Scientist: The target is a winged helix-turn-helix transcriptional regulator from a Caulobacteraceae bacterium: MTIEIDAVLEALAEPTRREIFERIVARPRRVGELAVELPITRSAVSHHVRVLRDAGLVEDFDGAVQAIVDTLPTVRTYFDRLWLEAALGDTWLAQRRTETRDFGL

The starting nanobody, numbered sequentially, is: QVQLVESGGGLVQAGGSLRLSCAASRSVDNIEVMGWYRQAPGKQRELVADIYSGGTTNYADSVKGRFTIARDNAKNTAYLQMNSLKPEDTAVYYCNALIRGKSTYLLWGQGTQVTVSS

A model of the two together, with the target as the first chain:
């Protein structure tokens, strides 16, 4: 399986499309159902779903739209590596973390 | 399209060794990271080891001192030497690669079963 990270990030940058995706992650959804719940047209929902599908985030199954099982774990892997570099690598972020004192939180 | 071809899994007794290999299906100059994740039944996929193109390695605490990752950049291949295997190492091992070019891609292999009997 191959995931293009750039496409995923671009697809999720728009707040309405991100909300549509979050609803689909919770359970499979029909486009008509989403159009009832959101203050946008059915045509706009269909467009957002197409962008999500083209990014590999969702797929059609049995007349509904569902999240692709392996896509989110793969995106998480990308961010986990970024976090590991920030926390443990030779980056300027790792240096700043080791210099951080208690902020009184 | 780049695919990851995995080999080297199998059944081994506790205390034994296995060597996993993962090769990219074609020459790719920008494989930044190669490595393995593992997933036991009912558990989340977890990092085992990875190696960056510059040679930096990371290991899960549970495998440090027992597993060694190495990379042949000319062959676009990574190797995981697994020594002193324990029943807790039983899992499907998935090769993973981060390719950094005009776009950033994350690739998974199909997985290989490693079973460690007591």
């Amino acid at each position: 399986m191959t995931i293009e990270i750039d496409a995923v990030l671009e697809a999720l940058a728009e707040p309405t499309r991100r909300e549509i995706f979050e609803r689909i992650v919770a359970r499979p959804r029909r486009v008509g159902e989403l159009a009832v719940e959101l203050p946008i047209t059915r045509s706009a929902v269909s467009h957002h779903v197409r962008v999500l599908r083209d990014a590999g985030l969702v797929e059609d199954f049995d007349g509904a739209v569902q999240a692709i099982v392996d896509t989110l774990p793969t995106v998480r892997t990308y961010f986990d590596r970024l976090w590991l570099e920030a926390a443990l690598g030779d980056t300027w972020l790792a240096q700043r973390r080791t210099e951080t004192r208690d902020f009184g939180l | 399209q780049v695919q990851l071809v995995e080999s080297g899994g199998g059944l081994v007794q506790a205390g034994g060794s296995l060597r996993l290999s993962c090769a990219a299906s074609r020459s790719v100059d920008n494989i930044e990271v190669m490595g393995w994740y593992r997933q036991a039944p009912g558990k989340q996929r977890e990092l085992v080891a990875d190696i960056y193109s510059g040679g930096t390695t990371n290991y899960a605490d549970s495998v440090k001192g027992r597993f060694t990752i190495a990379r042949d950049n000319a062959k676009n291949t990574a190797y995981l030497q697994m020594n002193s295997l324990k029943p807790e190492d039983t899992a499907v091992y998935y090769c993973n690669a981060l390719i950094r070019g005009k776009s950033t891609y994350l690739l998974w292999g199909q997985g290989t079963q490693v079973t460690v009997s007591s």

Colleague: The structures and binding effects here, however plausible, are computed rather than measured.

Scientist: What does mutating the binder's asparagine 58 to tyrosine do?

Colleague: Predicted binding is stronger, making this candidate the current lead. In CDR2, Asn58 rests against the target's Leu84. Tyrosine keeps that contact and adds a hydrogen bond to the target's Glu85, probably thanks to its longer reach.

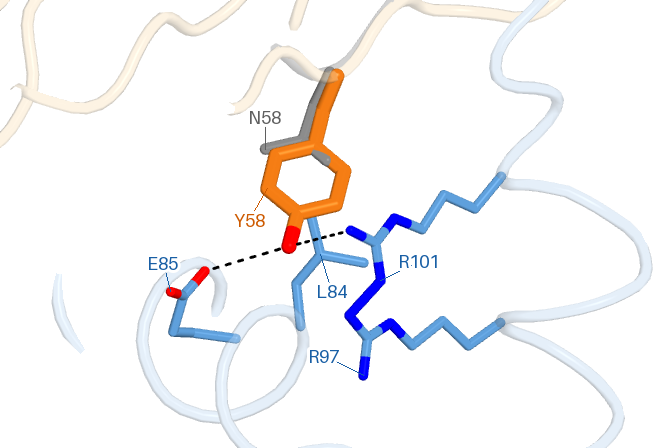
Asparagine 58 to tyrosine near the target's Leu84 and Glu85, with the old binder overlaid on the new pose (old side chain gray, new orange, target blue). Throughout, dashed lines are the polar contacts of just the one model drawn; the description keeps to bonds found in a majority of the models.

Scientist: What about tyrosine 52 to arginine with threonine 57 to phenylalanine?

Colleague: The predicted effect is negative, so the lead stays. In CDR2, Arg52 forms a salt bridge with the target's Glu85, where the tyrosine ring packs in the lead. Neither residue at 57 touches the target steadily. An exposed charge pair may not repay the lost packing, though either mutation could be responsible.

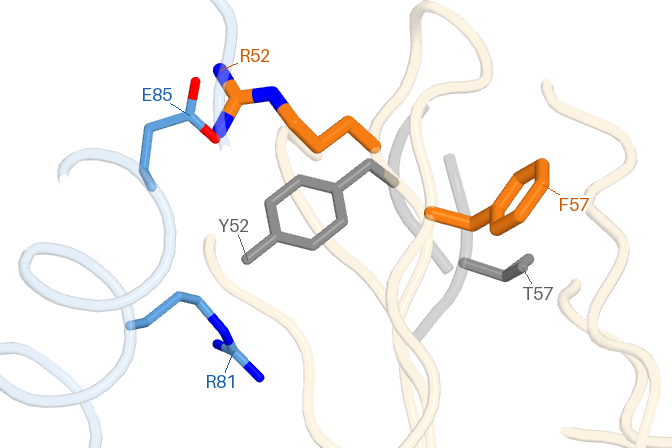
Tyrosine 52 to arginine and threonine 57 to phenylalanine, with the target's Arg81 and Glu85.

Scientist: And tyrosine 59 to phenylalanine with tyrosine 105 to phenylalanine?

Colleague: Predicted binding is essentially unchanged, and neither is kept. Position 59 has no lasting target contact. In CDR3, either ring at 105 lies against the target's Thr2 and Glu4, suggesting the hydroxyl is dispensable.

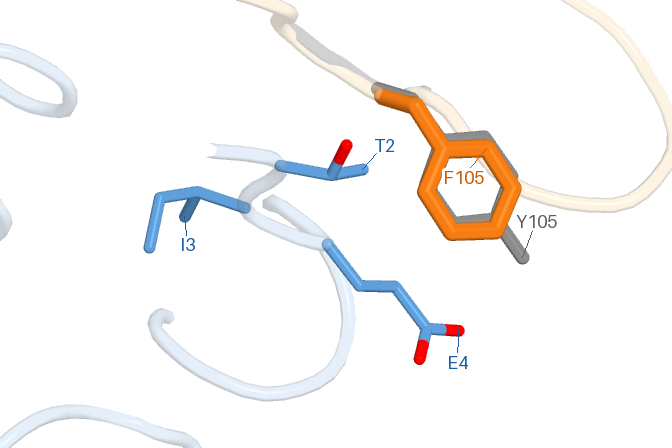
Tyrosine 105 to phenylalanine, with the target's Thr2, Ile3 and Glu4.

Scientist: How does leucine 98 to tyrosine fare?

Colleague: It is a poorer predicted binder and is dropped. Both side chains at this CDR3 position meet the target's Tyr78, and the binder's Gln44 even gains a hydrogen bond to the target's Arg76. The contacts don't explain the loss.

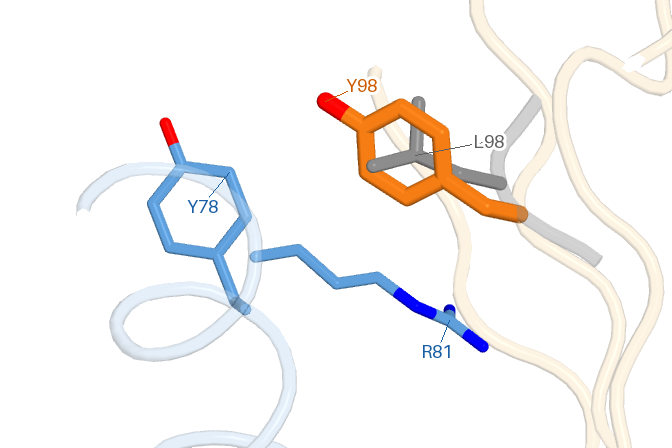
Leucine 98 to tyrosine, with the target's Tyr78 and Arg81.

Scientist: Suppose we combine valine 33 to serine with asparagine 96 to leucine?

Colleague: That is predicted to weaken binding, so the lead holds. Both positions face the target's Arg81. Ser33 in CDR1 trades packing for a hydrogen bond, while Leu96 in CDR3 keeps packing but loses asparagine's hydrogen bond. Other CDR3 contacts also fall away. The arginine may prefer the original arrangement of polar and nonpolar neighbours.

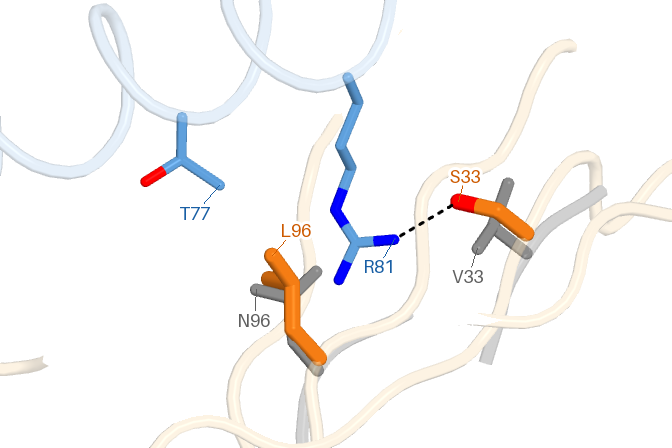
Valine 33 to serine and asparagine 96 to leucine, with the target's Thr77 and Arg81.

Scientist: What happens with asparagine 96 to glutamine and leucine 106 to serine?

Colleague: Predicted binding is much weaker, with no reliable pose, and both are discarded. In the lead, Asn96 hydrogen-bonds to the target's Arg81, and Leu106 nestles among the target's Ile5, Thr74, Thr77 and Tyr78. Small, polar serine would probably leave that space unfilled, though the longer glutamine could also hurt.

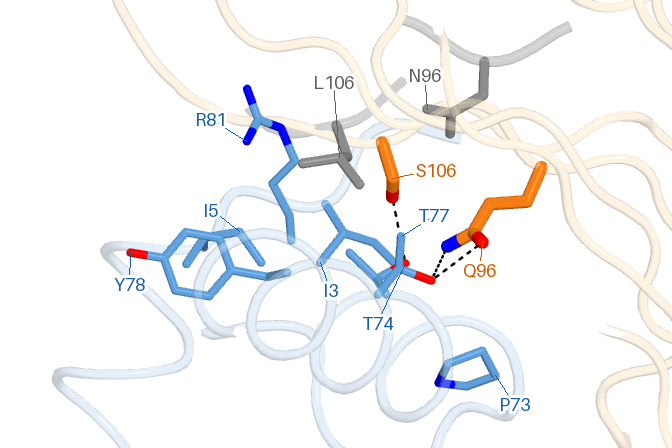
Asparagine 96 to glutamine and leucine 106 to serine, with target residues including Ile5, Tyr78 and Arg81.

Scientist: And tyrosine 58 to glutamate with asparagine 96 to tyrosine?

Colleague: This candidate is far inferior by the score and is rejected. Its placement is uncertain, so I can only infer from the lead: Glu58 would bring negative charge near the target's Glu85, and Tyr96 might crowd the target's Arg81, where asparagine hydrogen-bonds.

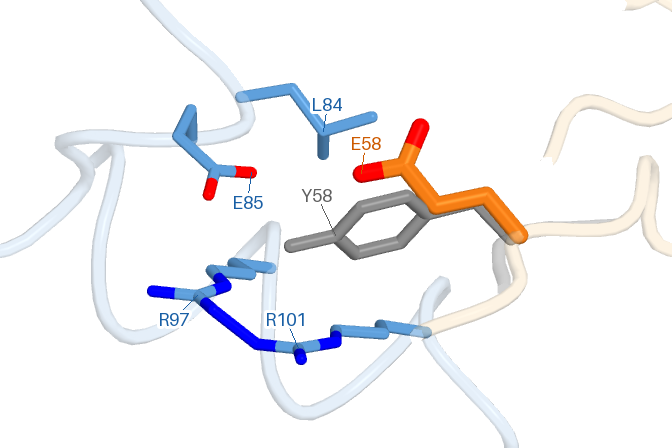
Tyrosine 58 to glutamate, overlaid on the earlier pose, near the target's Leu84 and Glu85.

Scientist: What of serine 103 to arginine with leucine 107 to valine?

Colleague: It is a better predicted binder and becomes the current lead. In CDR3, Ser103 hydrogen-bonds to the target's Glu4, whereas arginine forms salt bridges with the target's Glu4 and Glu10 and lies against its Asp6. Val107 touches the target's Thr2 as leucine does. Positive charge on this acidic patch is the likelier explanation, although the mutations come together.

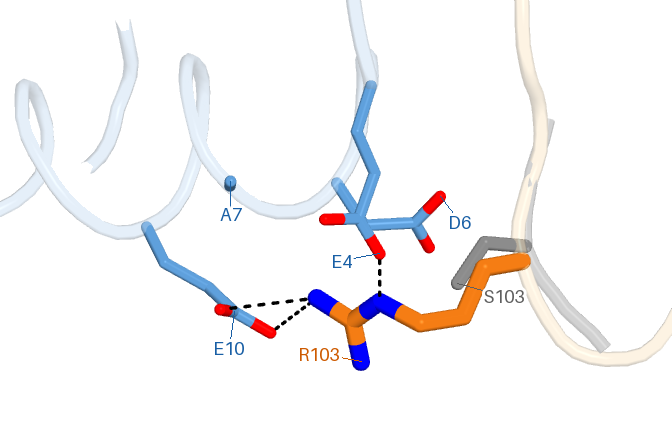
Serine 103 to arginine, with the target's Glu4, Asp6, Ala7 and Glu10.

Scientist: Then arginine 100 to phenylalanine, with valine 107 to leucine?

Colleague: The predicted effect is strongly negative, so neither stays. In CDR3, Arg100 only grazes the target's Tyr78, and Phe100 its Leu82. Position 107 still touches the target's Thr2. Elsewhere, the binder's Glu32 comes near the like-charged target Glu85, and the binder's Leu106 loses the target's Ile5. Since earlier leads tolerate Leu107, I suspect an indirect effect of replacing Arg100.

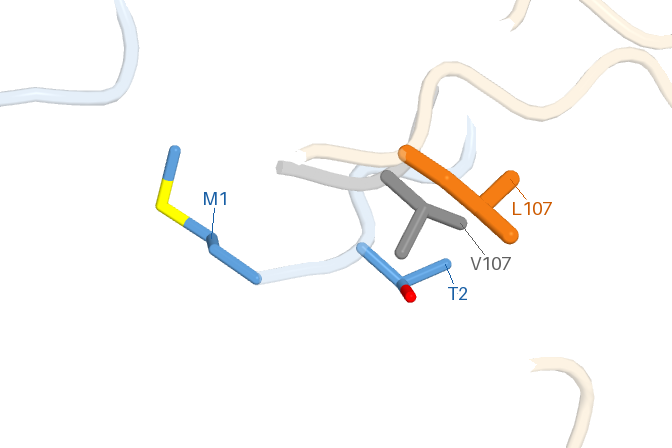
Valine 107 to leucine, with the target's Met1 and Thr2.

Scientist: What does glycine 35 to asparagine do alone?

Colleague: It is predicted to weaken binding sharply, leaving no trustworthy pose, and is set aside. Gly35 in CDR1 just brushes the target's Arg81. Having no side chain, it may leave room that the arginine or neighbouring binder residues need.

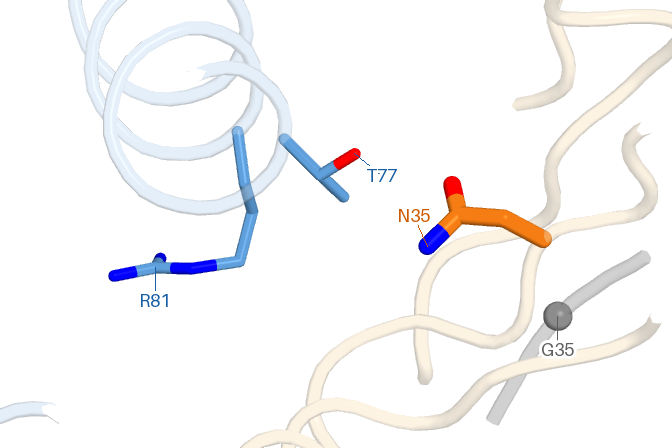
Glycine 35 to asparagine, with the target's Thr77 and Arg81.

Scientist: How about tyrosine 58 to isoleucine with leucine 98 to glutamine?

Colleague: The score is about level, so the lead remains. Ile58 keeps the contact tyrosine now has with the target's Leu88 but loses its hydrogen bond and packing with Glu85. Gln98 leaves the target's Tyr78 to hydrogen-bond and pack with its Arg81. A loss and a gain may be cancelling.

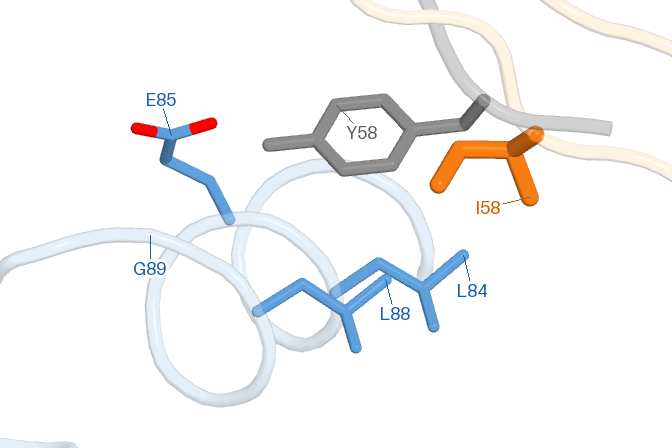
Tyrosine 58 to isoleucine, with the target's Leu84, Glu85, Leu88 and Gly89.

Scientist: And leucine 98 to glutamine with threonine 104 to isoleucine?

Colleague: This pair is predicted to strengthen binding and gives us a new lead. Gln98 again engages the target's Arg81. In CDR3, Ile104 retains threonine's backbone-mediated hydrogen bonds with the target's Ile5 and Asp6 and its packing on Ile5, while also reaching Tyr78. It may cover the hydrophobic surface that Leu98 vacates, but neither mutation is isolated.

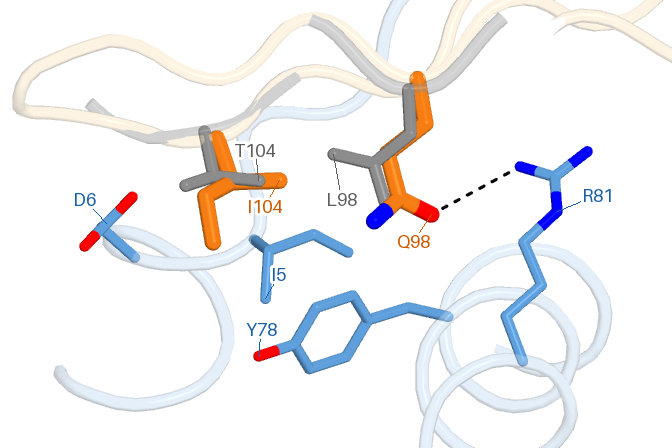
Leucine 98 to glutamine and threonine 104 to isoleucine, with the target's Ile5, Asp6, Tyr78 and Arg81.

Scientist: What about arginine 103 to lysine?

Colleague: Predicted binding hardly moves, and arginine stays. Both form a salt bridge with the target's Glu4 and lie along its Glu4 and Asp6, suggesting that either long, positive side chain serves.

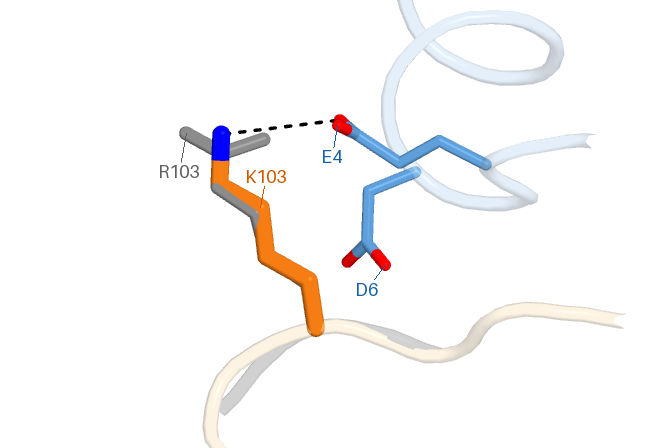
Arginine 103 to lysine, with the target's Glu4 and Asp6.

Scientist: And valine 33 to tyrosine with aspartate 50 to asparagine?

Colleague: That makes a much poorer predicted binder, which is not kept. In CDR2, Asp50's salt bridge with the target's Arg81 becomes a neutral hydrogen bond. Tyr33 still packs against that arginine, but the binder's Gln98 loses its hydrogen bond there, and its Tyr58 lets go of the target's Glu85. Lost charge, added bulk or both could be responsible.

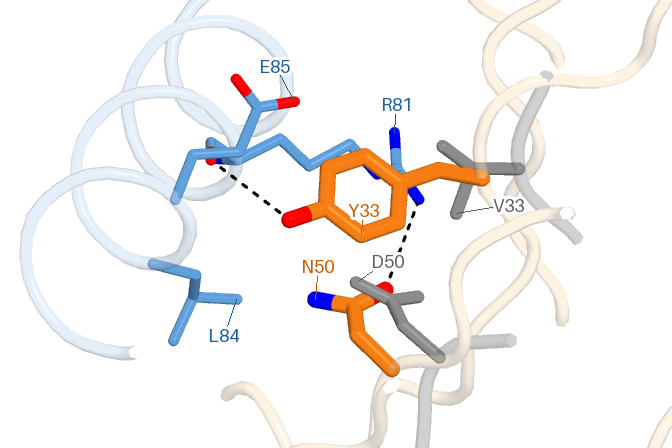
Valine 33 to tyrosine and aspartate 50 to asparagine, with the target's Arg81, Leu84 and Glu85.

Scientist: What comes of aspartate 50 to phenylalanine with threonine 56 to asparagine?

Colleague: Predicted binding is far weaker, so the lead stands. Phe50 presses against the target's Arg81 and Leu84 but cannot form the salt bridge, and the binder's Tyr58 loses its hydrogen bond to the target's Glu85. Position 56 goes from skimming Glu85 to no stable contact. Both candidates lacking Asp50 fall steeply, which suggests its charge matters, though each carries another mutation.

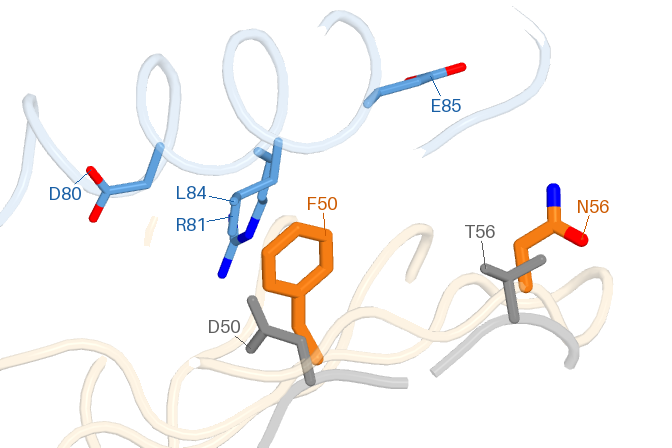
Aspartate 50 to phenylalanine and threonine 56 to asparagine, with the target's Asp80, Arg81, Leu84 and Glu85.

Scientist: And valine 33 to isoleucine?

Colleague: The predicted effect is neutral, so valine remains. Both pack against the target's Arg81, and the extra carbon apparently adds little.

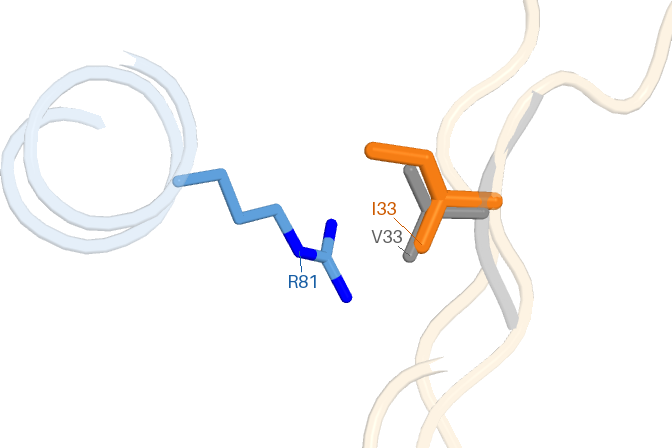
Valine 33 to isoleucine, with the target's Arg81.

Scientist: Which design comes out best overall?

Colleague: The one carrying Tyr58, Gln98, Arg103, Ile104 and Val107. It is far superior to the start by the score, with a confidently modelled interface. Its sequence is: QVQLVESGGGLVQAGGSLRLSCAASRSVDNIEVMGWYRQAPGKQRELVADIYSGGTTYYADSVKGRFTIARDNAKNTAYLQMNSLKPEDTAVYYCNAQIRGKRIYLVWGQGTQVTVSS

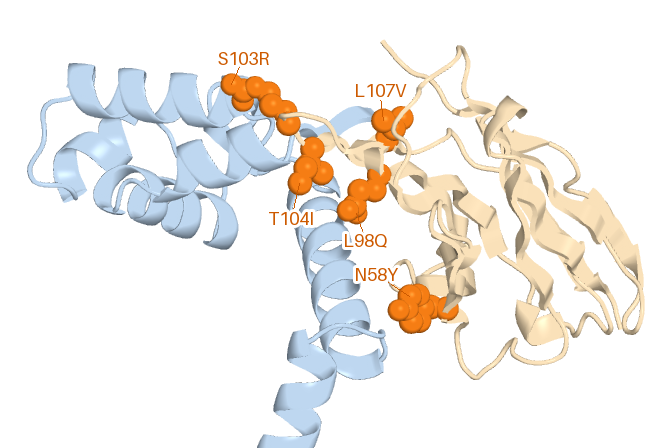
The final complex, with the target pale blue, the binder pale orange and the mutated side chains as orange spheres.

Scientist: So what does this target want from a binder?

Colleague: The predictions favor surrounding the target's Arg81 with a negative charge at binder position 50, hydrogen-bonding amides at 96 and 98, a modest branched hydrophobe at 33 and glycine at 35. Beside the target's Glu85, they favor tyrosines at binder positions 52 and 58.

They also favor pairing the binder's backbone at 104, 106 and 108 with the target's N-terminal strand. Along that stretch, the binder does best with a long positive side chain at 103 for the target's Glu4, a ring at 105, and hydrophobes at 104 and 106 against the target's Ile5 and Tyr78.

They disfavor a side chain at binder position 35, as asparagine suggests, and tyrosine at 98. On the less certain evidence of paired mutations, avoid removing Asp50's charge, replacing the binder's Asn96 or Arg100, making position 106 small and polar, or putting an acid at 58.